# Changing a nanobody against glutaminase, round by round

The target is glutaminase (glsA) from Synechocystis sp.: MGIGVNSDPKVVHHQSIPKPNAMAIANYRAITTKQWQTWVEAARLQALNGKLPQYIPQLSLVDPGNFALDIGDQNGIIYEAGDTDLTFSLMSVVKPFLWLYILHHRGWQWAEQKVGDRPSHLPFNSVEQLEQDGGYPRNTMVNSGAICLAGHIPGATIEQRCENFLTWLNHTAQCQLWLDQELLASVHSLPNPRNLAIAHLLAAKGYVEDATLALETYNQLCCLSGCLKDLFKLGLMLQCPQPPLQPDTTARVKATMAKAGLYEMSEAFFRRTGFICKSGVSGLILACLPAPSPTIFACYSPPLNEEGNPVAPLALLEFLAEFTSRN

The starting nanobody, numbered sequentially rather than by an antibody scheme: EVQLVESGGGLVQPGGSLRLSCAASGFTFSSYGMAWYRQAPGKGRELVAGIWSGGSTSYADSVKGRFTISRDNAKNTLYLQMNSLRPEDTAVYYCATSQWLEYGHKYDYWGQGTLVTVSS

Here is the predicted structure of the unmutated complex.
């Protein structure tokens, strides 16, 4: 951030942060249990046409009927459904927190030299987008940005880098995340030539010092796992940051999520709903909802649509958006 | 036009069995996931069992081990085998599917339901 806003509230600073839809202020505590149940059942019906990701064997073997939902705020849970003891990997949901880590420890002026804040025009794992941009990643929600940032976590070894990040995240968010070694082995069992090419291009262009360390650190971060309670607490950290986290830092992370957190649909969805989301291919959506009290939506349902977003969590957010537009 | 027609409901004693059927038409049945829901008097509809187009299944905890969902793609028919029935299984049972159309539209289709009563 860095630029002080004077007495003119109209000044928009050079970081392009999408604005939330201020029209959608809702009282989620007024929604009845029966209404929540109706929405959950409708969302789970829609998930019957989703698919599990096939490119990571461990993720393709989960029960597609798994489901867990928490919605709440700093005062507690508003509604809970499903099996909240289920465990899952964060996968791409780790990316906002990697961004938060880097911004918190290195600051924006350093970080903007390594990664941008604009949407990508090509897929999240595109080598072509990175080539067109001269090795400068579009944003932190795509693989090139996340691999770049992972390459800047301090540590002498990949394991120390992952441990430094994990320890910080668990302490700061009061989570009990862990590195899922079985999932990591599954990730290692498949070639990923796109991510390898990304890491090498980043190194060739000077954005990371060591392509192998950056890529493998990123792989380990994606295999950090937890349960719904952990996901909810990660959302609380974004919505209700406590010292030493600065509110400007979490606000910047949320701005990037609004632009890029749901692949191609990110900007349109945020503009329509005001919901700030990040999805992960294990079946997660973490969302920050506009409300008088900062509200968290955390949902797990493995079946994905063709864009890679989880079907049931997205359907629930659509129902909530429709409800808030009526009220 | 998508149509889902349930049959096989009736009165049964606790511990008994019933087999529900759902005849489907108006869409490519083998390409879509199907589900059974139920609604007891005064309660909301709840998912009982789901089956994906690839054959994977899921069940509500309250029915695991007692109910079996299956499909016959050649006959465009969805089934629910209900064993060891309990009075709390009394409900109207619905066959359901969801379809995604172009422009992001999603349509949920429901049958008219078939009543299952479990009573001594």

All structures, and all judgments of whether binding rises, falls or holds, are computed rather than measured.

## Round 1: S98Y

The change is S98Y, in CDR3. Predicted outcome: a large loss of affinity. The binder's serine rests against target L45 and Q46, and its backbone hydrogen-bonds to target N49. With tyrosine, no reliable binding arrangement emerges, which suggests there is no room for a ring against this helix. The starting design remains the running best.

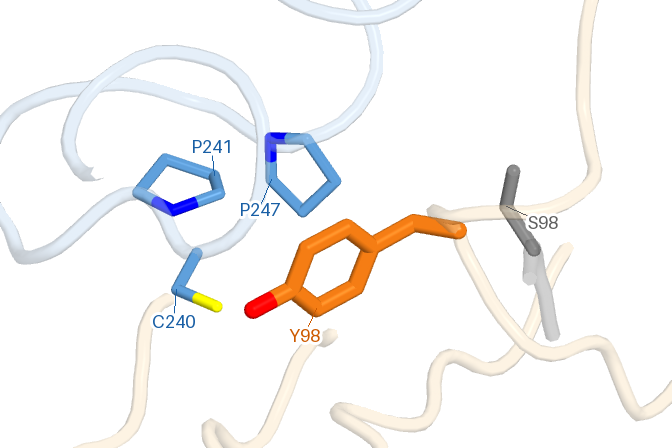
S98Y with the old binder overlaid on the new pose, showing the old side chain in gray, the new in orange, and target C240, P241 and P247 in blue. Here and below, any dashes link polar atoms that lie close in one sampled model; the text counts only contacts that most of the models share.

## Round 2: W52Y+L101S

The binder bearing W52Y+L101S is predicted to engage the target about as tightly as the running best does. In CDR2, either aromatic residue at 52 lies against target A47, L48, P64 and P303. Tryptophan hydrogen-bonds to the backbone of A47 and L48, whereas tyrosine reaches that of P64, perhaps an even trade. Neither residue at 101 in CDR3 makes lasting contact. The pair is set aside.

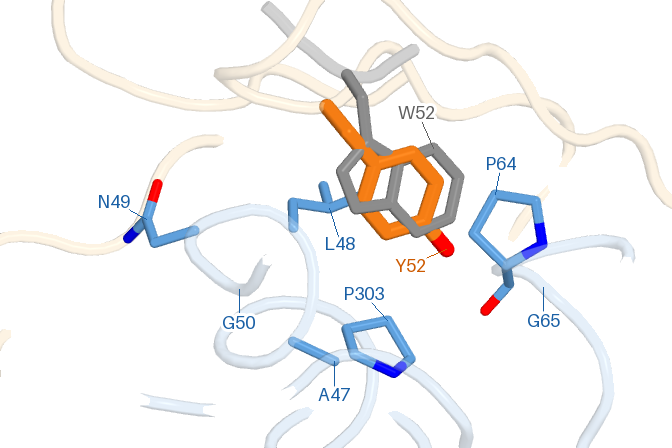
W52Y beside target A47, L48, N49, G50, P64, G65 and P303.

## Round 3: W52Y+S58T

With W52Y+S58T, predicted binding goes up. Binder Y52 repeats its round 2 contacts. Further along CDR2, S58 only grazes target D63 and G65, while threonine hydrogen-bonds to D63 and leans on G65. The binder shifts, and its framework R45 forms a salt bridge with target E41. Neither change is tested alone, so the credit belongs to the pair, which enters the running best.

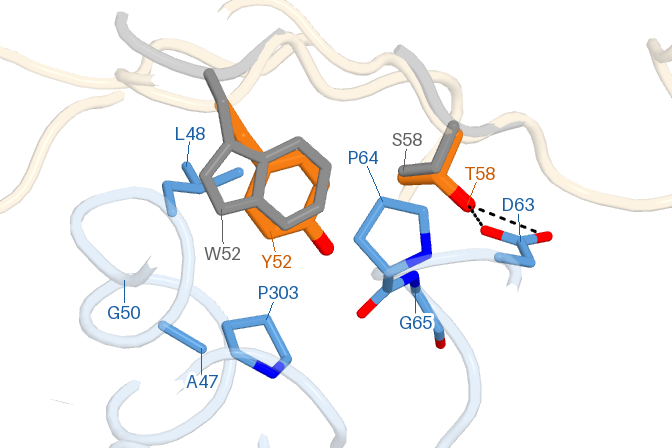
W52Y+S58T, with the old binder overlaid on the new pose, beside target A47, L48, G50, D63, P64, G65 and P303.

## Round 4: S53D+K106N

On this prediction, S53D+K106N would make binding much weaker. In CDR2, S53 hydrogen-bonds to the backbone of target L48 and N49. Aspartate exchanges those bonds for a salt bridge with target K51, and the binder moves. In CDR3, asparagine preserves lysine's contacts with target Q46. The lost backbone bonds are therefore a plausible cause, though unproven. Both changes are dropped.

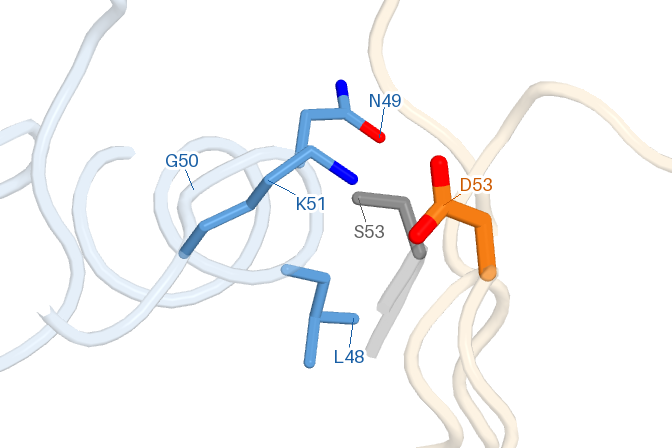
S53D beside target L48, N49, G50 and K51.

## Round 5: T58S+Y107T

Expected consequence of T58S+Y107T: roughly preserved binding. Serine retains threonine's hydrogen bond to target D63, touches P64 and bonds to the backbone of G65, so their shared hydroxyl may matter more than threonine's methyl group. CDR3 position 107 has no consistent target contact before or after. The running best keeps T58 and Y107.

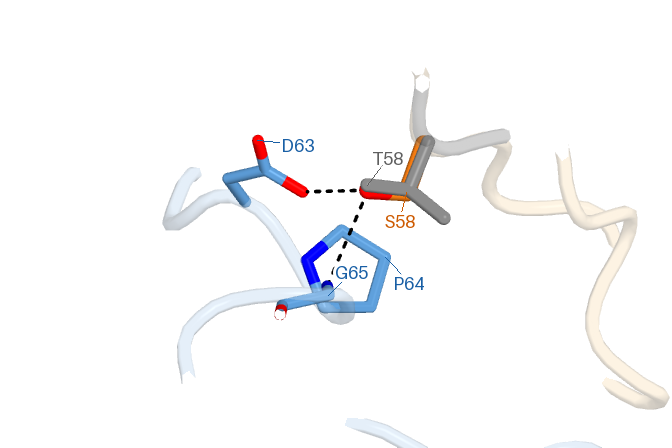
T58S beside target D63, P64 and G65.

## Round 6: T58Y

The change is T58Y. Predicted outcome: a large loss of affinity. Threonine fits against target G65 while bonding to D63, but the tyrosine variant cannot be placed with confidence. Tyrosine also has a hydroxyl, but carries it on a long, rigid ring that this target loop probably cannot accommodate. T58 stays.

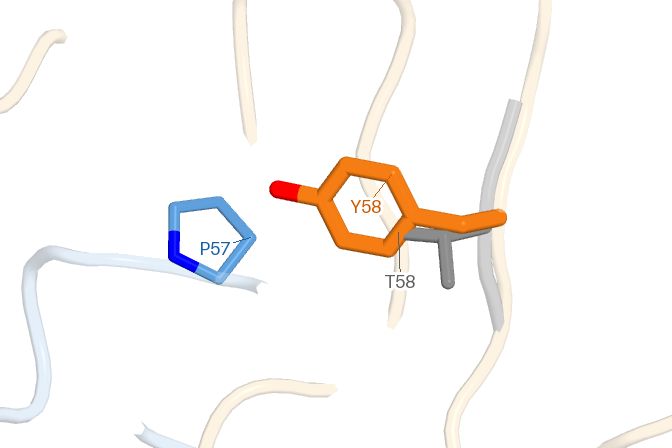
T58Y, with the old binder overlaid on the new pose, beside target P57.

## Round 7: G54E+T58S

The binder bearing G54E+T58S is modelled to engage the target less tightly than the running best does. G54 in CDR2 has no stable contact, and glutamate merely brushes target K51 despite their opposite charges. The binder shifts, and position 58 loses its hydrogen bond to target D63. Since serine is tolerated in round 5, suspicion falls on replacing the small, flexible glycine. Neither change is kept.

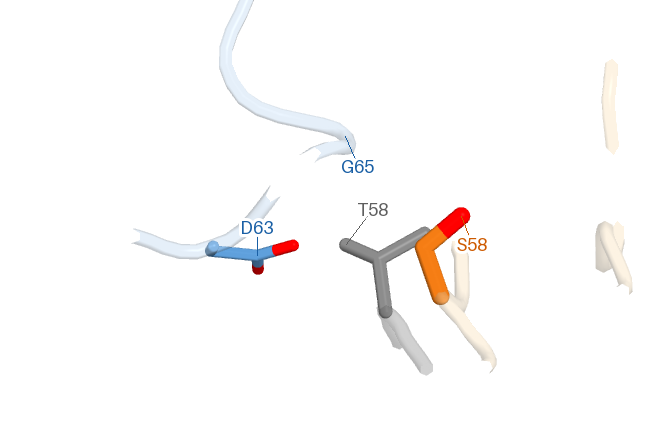
T58S beside target D63 and G65.

## Round 8: S56I+T58S

What happens to computed binding with S56I+T58S is that it goes up. At CDR2 position 56, both residues touch target P64, though isoleucine offers the proline ring more nonpolar surface. Binder S58 keeps the bond to target D63 and adds one to the G65 backbone. Framework Y37 gains hydrogen bonds to the backbone of target E41 and L45. Any of these may contribute, and both changes join the running best.

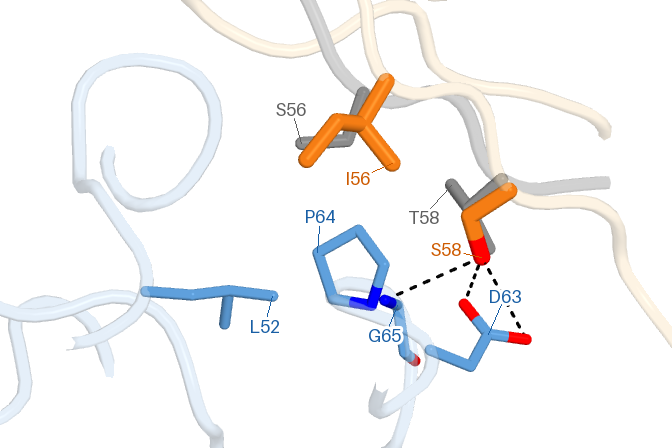
S56I+T58S beside target L52, D63, P64 and G65.

## Round 9: I56R

On this prediction, I56R would make binding far weaker. Isoleucine sits against target P64, whereas arginine leaves the binder without a trustworthy placement. A long, charged side chain seems ill suited to a spot that accepts both serine and isoleucine. The running best keeps I56.

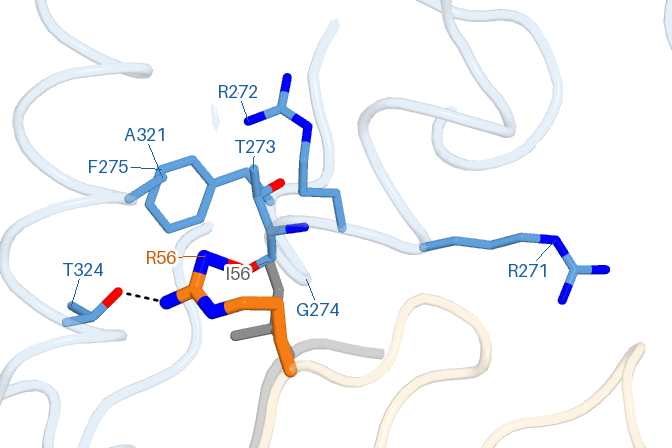
I56R, with the old binder overlaid on the new pose, beside target R271, R272, T273, G274, F275, A321 and T324.

## Round 10: H105T

Predicted consequence of H105T: essentially preserved binding. Neither histidine nor threonine at this CDR3 position holds a contact with the target, which probably explains the tolerance. Elsewhere, binder L101 gains contact with target Q46 and V311, while binder Y52 loses its bond to the target's P64 backbone. The change is not adopted in this round.

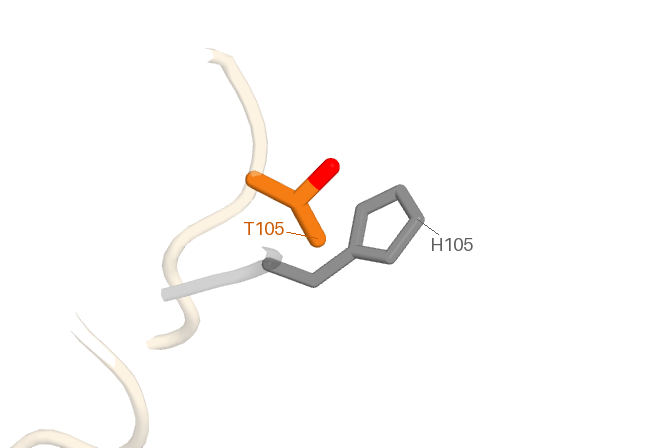
H105T, with no target residue near enough to be drawn.

## Round 11: T57K

The change is T57K, in CDR2. Predicted outcome: no appreciable change in affinity. Threonine only skims target D63 and P64, and lysine finds no lasting partner, even with the acidic D63 nearby. Placing opposite charges in one neighbourhood does not guarantee a salt bridge. T57 stays.

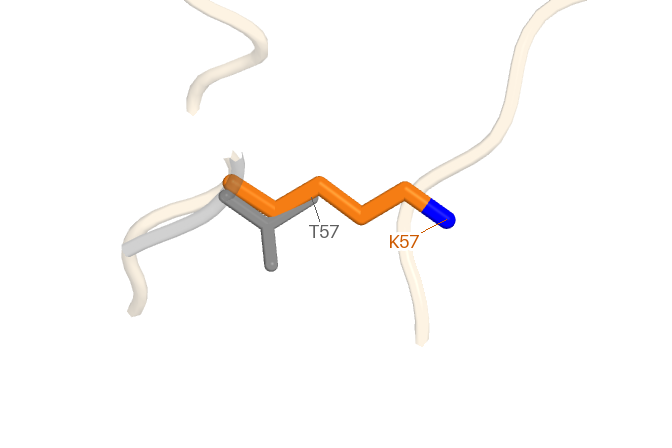
T57K, with no target residue close enough to appear.

## Round 12: I56S+Q99T+L101D+H105T+D108Y

The binder bearing I56S+Q99T+L101D+H105T+D108Y is predicted to engage the target more tightly than the running best does. In CDR3, D108 touches only target L45, setting a charge against a nonpolar side chain. Tyrosine spreads across target A42, L45 and Q46 and hydrogen-bonds to Q46.

Serine at 56 loosens the contact with target P64, threonine at 99 gives up a faint touch on target N49, and binder positions 101 and 105 still lack steady partners. As the pose shifts, binder W100 meets target N49, while binder Y37 and K106 lose hydrogen bonds. The new ring is an appealing explanation, but no variant isolates it. All five changes are carried forward.

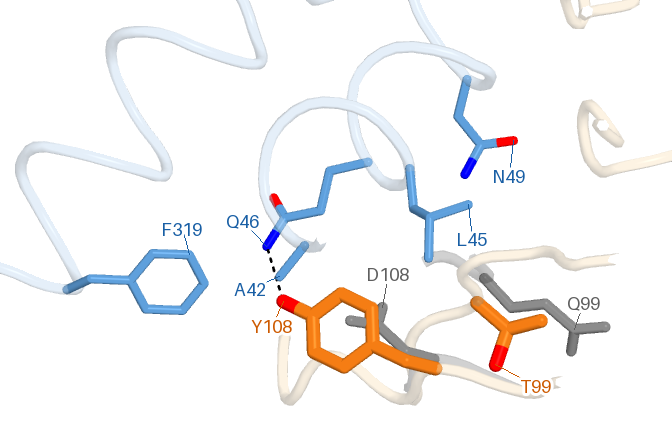
D108Y and Q99T beside target A42, L45, Q46, N49 and F319.

## Round 13: G54Y+K106Q

With G54Y+K106Q, modelled binding goes down. Unlike glycine, tyrosine at 54 reaches target K51 and bonds to the G50 backbone. Glutamine at 106 keeps lysine's contact with target Q46 and adds a hydrogen bond. However, the binder shifts, its A35 and Y52 lose contact with target L48 and A47 respectively, and its S53 loses the backbone bond to L48. These losses may outweigh the additions. The pair is dropped.

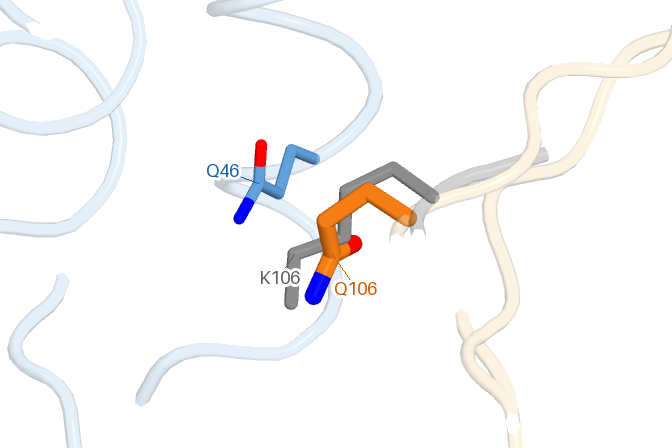
K106Q beside target Q46.

## Round 14: S53Y

On this prediction, S53Y would make binding weaker. Tyrosine keeps the backbone pairing with target L48 and the contact with N49, and also reaches K51, but lacks serine's hydrogen bond to the N49 backbone. Aspartate loses that bond too in round 4, suggesting that this spot suits a short side chain able to donate a hydrogen bond. S53 stays.

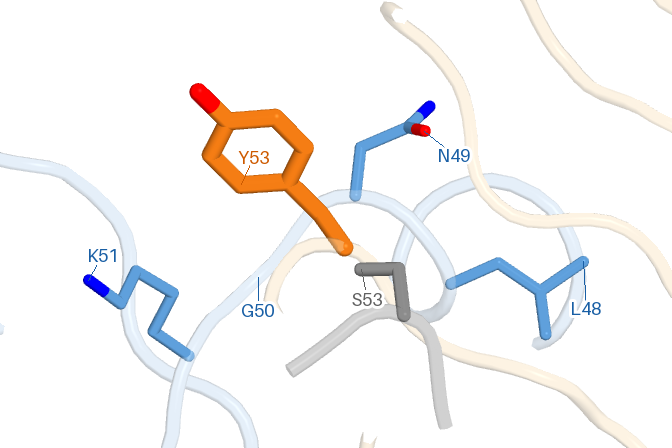
S53Y beside target L48, N49, G50 and K51.

## The resulting design: W52Y+Q99T+L101D+H105T+D108Y

The overall best comes from round 12, with positions 56 and 58 back at their original serines. Its interface is modelled with confidence, and its predicted binding is far better than the starting nanobody's.

Its sequence is: EVQLVESGGGLVQPGGSLRLSCAASGFTFSSYGMAWYRQAPGKGRELVAGIYSGGSTSYADSVKGRFTISRDNAKNTLYLQMNSLRPEDTAVYYCATSTWDEYGTKYYYWGQGTLVTVSS

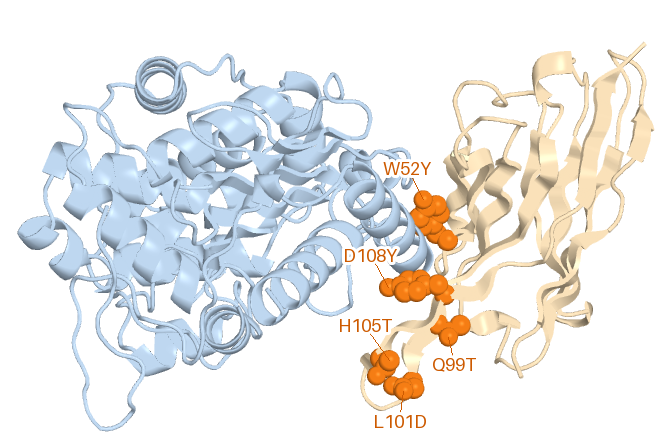
The whole final complex, with the target pale blue, the binder pale orange and side chains that differ from the start as orange spheres.

## What this target wants from a binder

Along the target helix from E41 to N49, the predictions favor aromatic cover beside small residues. Binder Y37, W110 and Y108 lie over target L45, although Y108 is supported only as part of a group of changes. Binder A96 and S98 fit against the same helix, while binder R45 pairs with target E41 and binder W100 meets target N49.

In CDR2, they favor an aromatic residue at 52 against target A47, L48, P64 and P303, serine at 53 to bond with the target backbone, and serine or threonine at 58 to reach target D63. Binder position 56 accepts serine or isoleucine, and glycine looks safest at 54, though its replacements appear only in pairs. Binder positions 57, 101, 105 and 107 seem tolerant.

The predictions most strongly disfavor tyrosine at binder positions 58 and 98 and arginine at 56. They also discourage reaching for target K51 from 53 or 54, since every variant that does so is expected to bind more weakly.